Designing an antibody against Paenibacillus LexA

The target was the LexA repressor from Paenibacillus, possibly a single domain of it. LexA is known for keeping bacterial DNA damage response genes switched off. The site comprised several helical stretches and adjoining loops.

Target sequence: METLTKRQGEVLVAIDGFIKSHQYPPTVKELSILMGFASTSTTHSLLIQLEKKGYIHREESKPRAMKVLCQT

The binder was an antibody Fv, which began as: VH: QVQLQQPGSELVRPGASVKLSCKASGYVFTDYEIHWVKQRPGQGLEWIGNIFPGSGGTNYNEKFKRKATLTVDTSSNTAYMELSSLTSEDSAVYFCTVDQLHYWGQGTSVTVSS VL: DVVMTQTPLSLPVSLGDQASISCRSSQSLENEFGITFFHWYLQKPGQSPKLLIYKVSNLNSGVPDRFSGSGSGTDFTLKISRVEAEDLGVYFCSQSQEGKATFGGGTKLEIK

Binder residues carry H: or L: for the heavy or light chain, and target residues have no prefix. Numbering runs sequentially along each chain and follows no antibody scheme. Every structure here was computed, and every binding outcome was inferred from those models without any measurement. Each mutant was built on and compared with the baseline, the best design up to that point.

Mutant 1. Glycine went in place of L:Phe37, whose ring rested against the target's Met35 and Gly36. The thing to know about this substitution is that it was predicted to weaken the interaction greatly. No reliable bound structure emerged, suggesting that the ring supplied important packing.

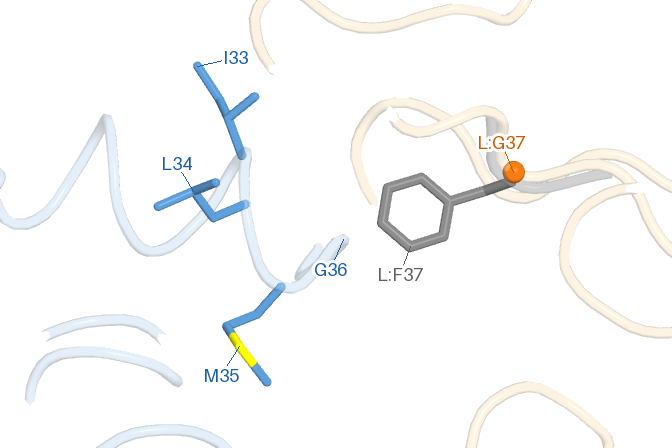
Glycine (orange) in place of L:Phe37 (gray), overlaid on the baseline pose beside target residues Ile33 to Gly36 (blue). The close-ups each come from a single predicted structure, whose polar contacts are dashed; the text follows the consensus of the predictions, so the two can differ.

Mutant 2. Glutamine went in place of both H:Asp31, which hydrogen-bonded to Thr5 and lay against Arg7 and Leu46, and H:Tyr103, which grazed Lys6. With these changes, expected affinity fell sharply. The complex could not be modelled with confidence. H:Asp31 had more contacts to lose, but neither substitution was tested alone.

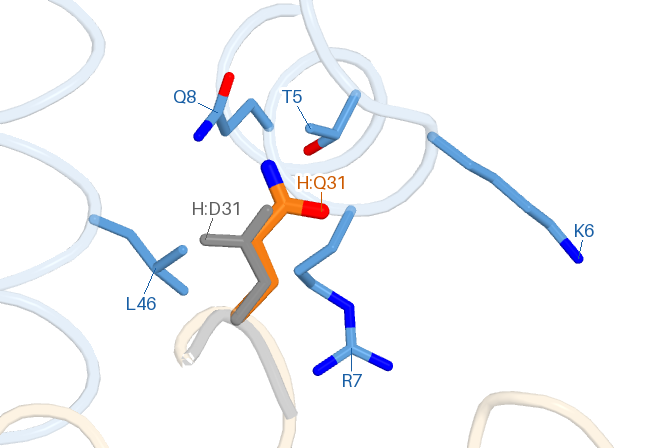
Glutamine in place of H:Asp31, overlaid on the baseline pose near the target's Thr5, Arg7 and Leu46.

Mutant 3. Asparagine went in place of H:Gln100, which hydrogen-bonded to the Met35 backbone. This mutant was predicted to roughly preserve affinity, and the baseline stayed. The shorter amide made the same bond, probably explaining the tie, while H:Glu33 gained a bond to the Ser39 backbone.

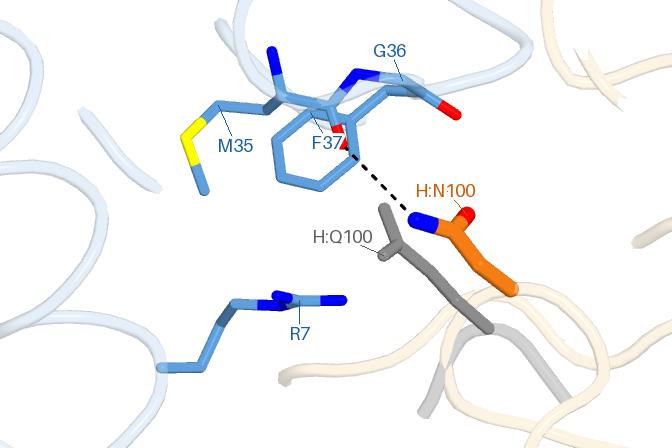
Asparagine in place of H:Gln100, near the target's Arg7 and Met35 to Phe37.

Mutant 4. Isoleucine went in place of H:Ser55, a hydrogen-bond partner of Ser41, and tyrosine in place of L:Phe33, which nestled among Phe18, Glu30, Ile33 and Leu34. With both applied, modelled binding was greatly reduced. The binder's placement became uncertain. Isoleucine lacks serine's hydroxyl and tyrosine brings one to a largely greasy patch, so either could have been responsible.

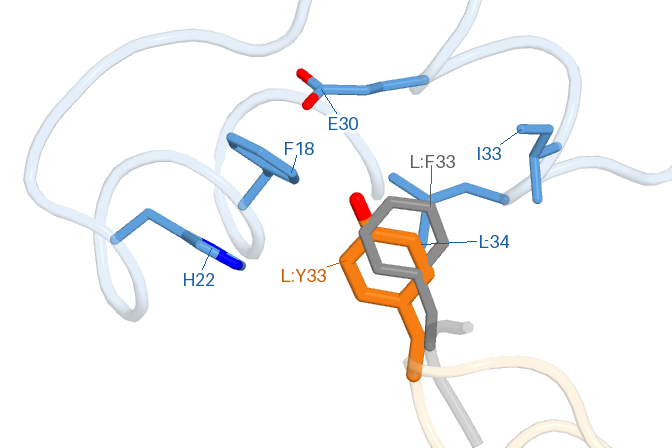
Tyrosine in place of L:Phe33, overlaid on the baseline pose near the target's Phe18, His22, Glu30, Ile33 and Leu34.

Mutant 5. Threonine went in place of H:Gly57, which only brushed Ser41. The resulting binder was predicted to outbind the baseline, and replaced it. The threonine hydrogen-bonded to Ser41, H:Phe52 gained packing against Ser41 and H:Gln100 against Gly36, and H:Glu33 bonded to the Ser39 backbone. A small polar side chain plausibly helped seat this loop against the target's serine.

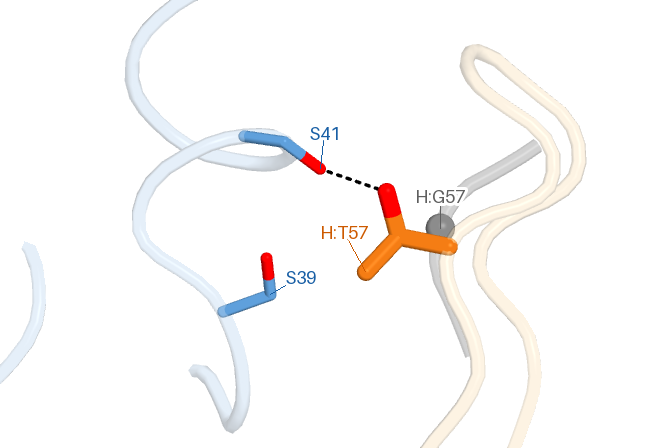
Threonine in place of H:Gly57, near the target's Ser39 and Ser41.

Mutant 6. Leucine went in place of H:Phe52, which covered Ser41, Thr42 and Ser45, and tyrosine in place of L:Phe37, which lay on Met35 and Gly36. The pair weakened the computed interaction severely. The tyrosine kept that packing and added hydrogen bonds to the Leu34 and Gly36 backbones, but the leucine missed Ser45. H:Glu33 also lost packing against Phe37 and Ala38, and H:Ser55 lost its bond to Ser41. Those losses may have outweighed the new bonds.

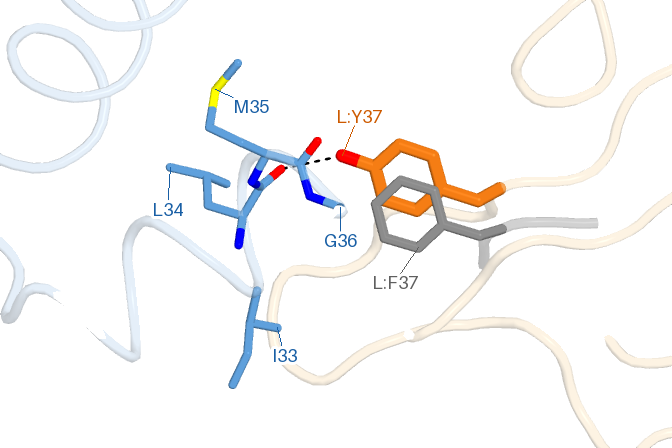
Tyrosine in place of L:Phe37, near the target's Ile33 to Gly36.

Mutant 7. Asparagine went in place of H:Tyr32, which leaned on Arg7, and tyrosine in place of H:Asp99, which formed a salt bridge with it. Expected affinity dropped steeply. H:Asn32 hydrogen-bonded to Arg7, while H:Tyr99 lay against Lys6 and Arg7 and bonded to Glu10. These contacts probably could not replace the charge pairing, although H:Ser55 and H:Gln100 also lost contacts.

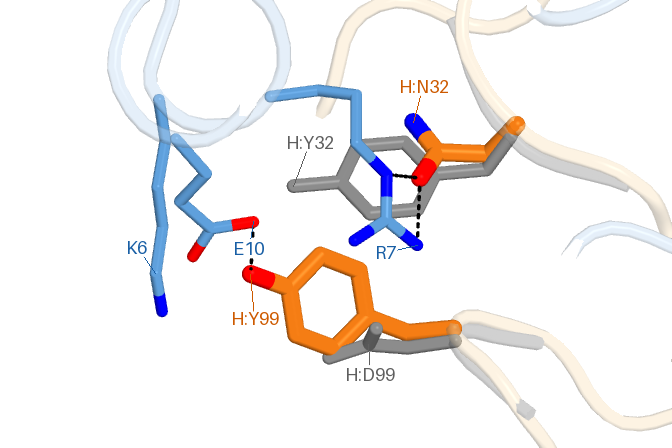
Tyrosine in place of H:Asp99 and asparagine in place of H:Tyr32, near the target's Lys6, Arg7 and Glu10.

Mutant 8. Methionine went in place of L:Phe37, the ring against Met35 and Gly36, and leucine in place of L:Glu98, which skimmed the target's Phe37 and Ala38. The prediction classed this mutant as strongly affinity-lowering. It yielded no dependable pose. Flexible methionine may be a poor stand-in for a flat ring, though the leucine could have contributed.

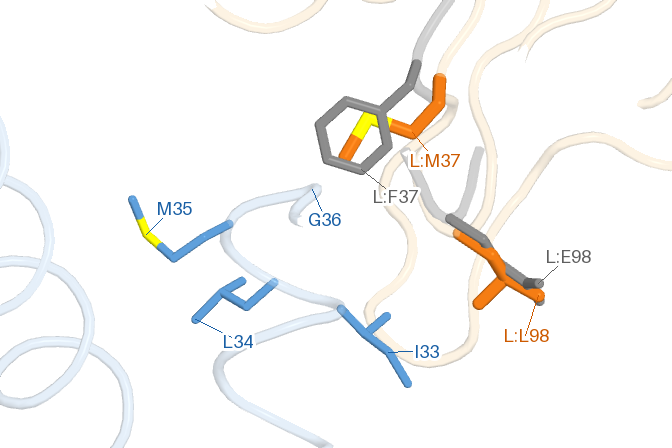
Methionine in place of L:Phe37 and leucine in place of L:Glu98, with the target's Ile33 to Gly36.

Mutant 9. Proline went in place of H:Gly54, which had no consistent target contact, and glutamate in place of H:Gln100, which hydrogen-bonded to the Met35 and Gly36 backbones. With both applied, modelled binding was enhanced, and this became the baseline. H:Glu100 formed a salt bridge with Arg7 and packed against Phe37, while the proline just reached Ser45. H:Ser55 lost its Ser41 bond, and H:Asp99 sat near the like-charged Glu10. The salt bridge was a plausible source of the gain, but proline may also have helped by stiffening its loop.

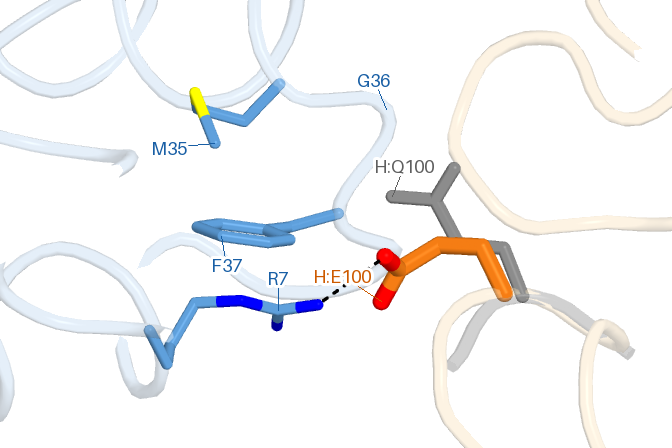
Glutamate in place of H:Gln100, near the target's Arg7 and Met35 to Phe37.

Mutant 10. Leucine went in place of L:Gly99, which lightly touched Gly36, Phe37 and Ala38. This binder was predicted to fall far short of the baseline. No convincing complex formed in the model, perhaps because a bulky side chain could not fit so close to the target's loop.

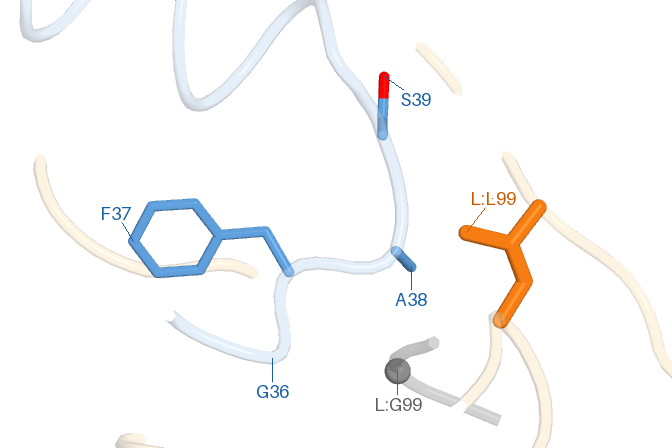
Leucine in place of L:Gly99, overlaid on the baseline pose near the target's Gly36 to Ser39.

Mutant 11. Tryptophan went in place of H:Glu100, which paired with Arg7 and lay against Phe37. This single substitution greatly weakened the predicted interaction. The tryptophan packed against Arg7, Met35 and Phe37 and hydrogen-bonded to the Met35 backbone. H:Asp99 even gained a salt bridge with Lys6, and the light chain gained contacts with Ile33. A negative charge beside Arg7 apparently mattered more than the extra contact.

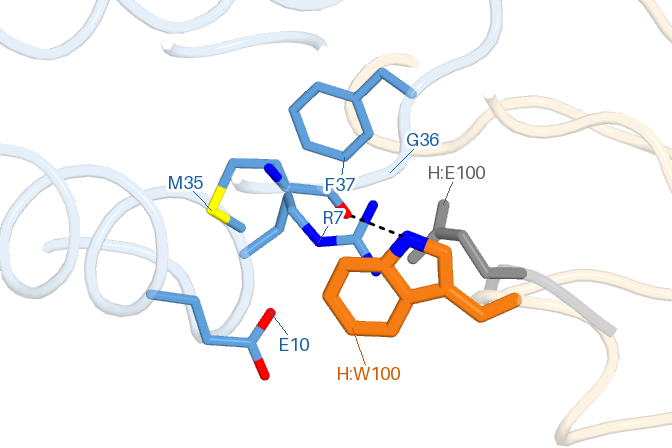
Tryptophan in place of H:Glu100, near the target's Arg7, Met35 and Phe37.

Mutant 12. Histidine went in place of H:Phe52, which covered Ser41, Thr42 and Ser45, and threonine in place of L:Gly99, which skirted Gly36 to Ala38. Expected affinity decreased by a wide margin. The pose was too uncertain to interpret. Crowding at L:99 would fit mutant 10, but the histidine's share was unknown.

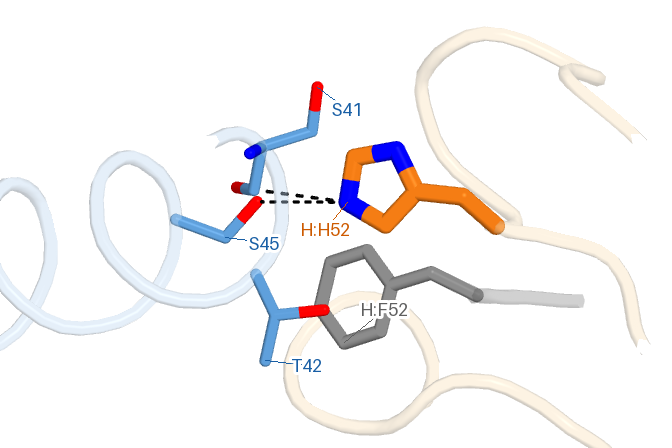
Histidine in place of H:Phe52, near the target's Ser41, Thr42 and Ser45.

Mutant 13. Serine went in place of H:Phe52, the ring over Ser41, Thr42 and Ser45, and tyrosine in place of H:Leu101, which had no lasting target contact. The mutant was computed to be affinity-enhancing and became the baseline. H:Ser52 hydrogen-bonded to Thr42, H:Pro54 settled against Ser45, and H:Asp31 gained packing against Thr5 and a bond to Gln8. A small hydroxyl side chain may have suited this polar surface. The tyrosine also lacked stable contact, but could have acted indirectly.

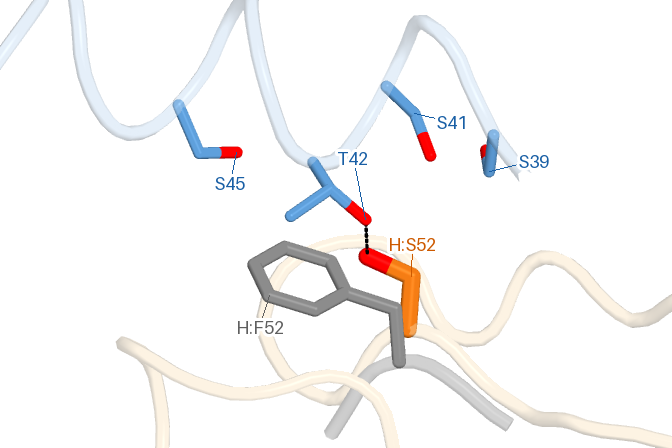
Serine in place of H:Phe52, near the target's Ser39, Ser41, Thr42 and Ser45.

Mutant 14. Aspartate went in place of H:Tyr32, which leaned on Arg7, and glutamine in place of H:Asn50, which grazed Ala38. With both applied, predicted binding was much reduced. H:Asp32 formed a salt bridge with Arg7 and H:Gln50 packed against Ala38, while H:Glu100 lost its packing against Phe37. The contacts did not readily explain so large a drop, though another acid near Arg7 may have concentrated too much negative charge.

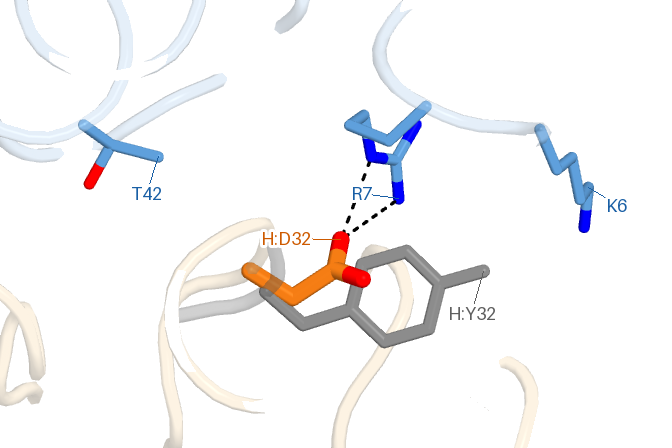
Aspartate in place of H:Tyr32, near the target's Lys6, Arg7 and Thr42.

Mutant 15. Asparagine went in place of H:Asp99 and arginine in place of H:Glu100, the two salt-bridge partners of Arg7. The binder was predicted to underperform the baseline badly. H:Asn99 made only a hydrogen bond to Arg7, and H:Arg100 put a positive charge beside it while contacting the Met35 backbone and Gly36. Trading attraction for repulsion was the likely cause.

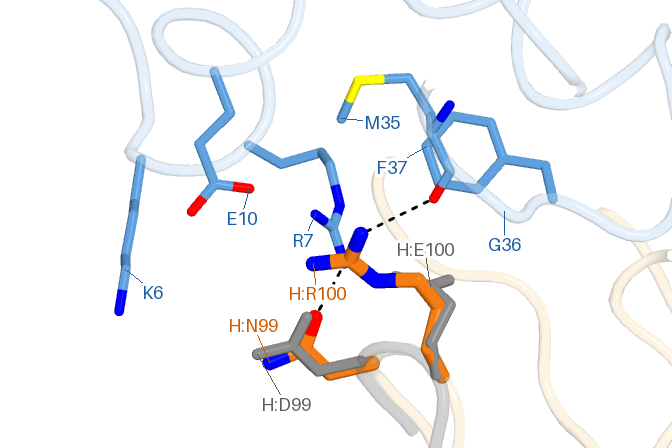
Arginine in place of H:Glu100 and asparagine in place of H:Asp99, near the target's Arg7, Glu10, Met35 and Gly36.

The best design overall was mutant 13, with a confidently modelled interface and far better predicted binding than the start. It carried serine in place of H:Phe52, proline in place of H:Gly54, threonine in place of H:Gly57, glutamate in place of H:Gln100 and tyrosine in place of H:Leu101.

Final sequence: VH: QVQLQQPGSELVRPGASVKLSCKASGYVFTDYEIHWVKQRPGQGLEWIGNISPPSGTTNYNEKFKRKATLTVDTSSNTAYMELSSLTSEDSAVYFCTVDEYHYWGQGTSVTVSS VL: DVVMTQTPLSLPVSLGDQASISCRSSQSLENEFGITFFHWYLQKPGQSPKLLIYKVSNLNSGVPDRFSGSGSGTDFTLKISRVEAEDLGVYFCSQSQEGKATFGGGTKLEIK

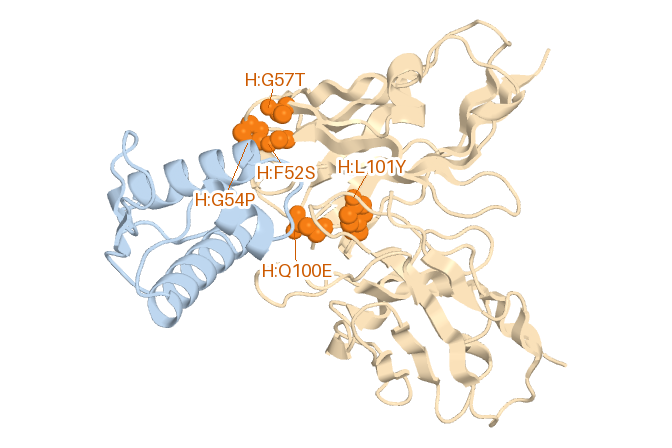
The final complex, with the target pale blue, the binder pale orange and side chains that differ from the start as orange spheres.

Against this target, the predictions favored acids at H:99 and H:100 to pair with Arg7, with H:Tyr32 packed against it and H:Asp31 bonded to Thr5 and Gln8. Along Ala38 to Ser45, they favored hydrogen-bonding side chains at H:33, H:52, H:55 and H:59, with proline at H:54. Threonine at H:57 helped on its own, although its Ser41 bond was absent from the final model, where H:Ser55 again bonded to that residue. The light chain supplied hydrophobic packing, with L:Phe33 against Phe18, Ile33 and Leu34, L:Ile35 against Leu34, and L:Phe37 against Met35 and Gly36.

The clearest things to avoid were removing the ring at L:37, adding bulk at L:99 and trading the acid at H:100 for a large aromatic. Paired substitutions also argued against a positive charge or a further acid near Arg7. Extra contacts alone did not ensure better predicted binding, especially when they cost a salt bridge to that arginine.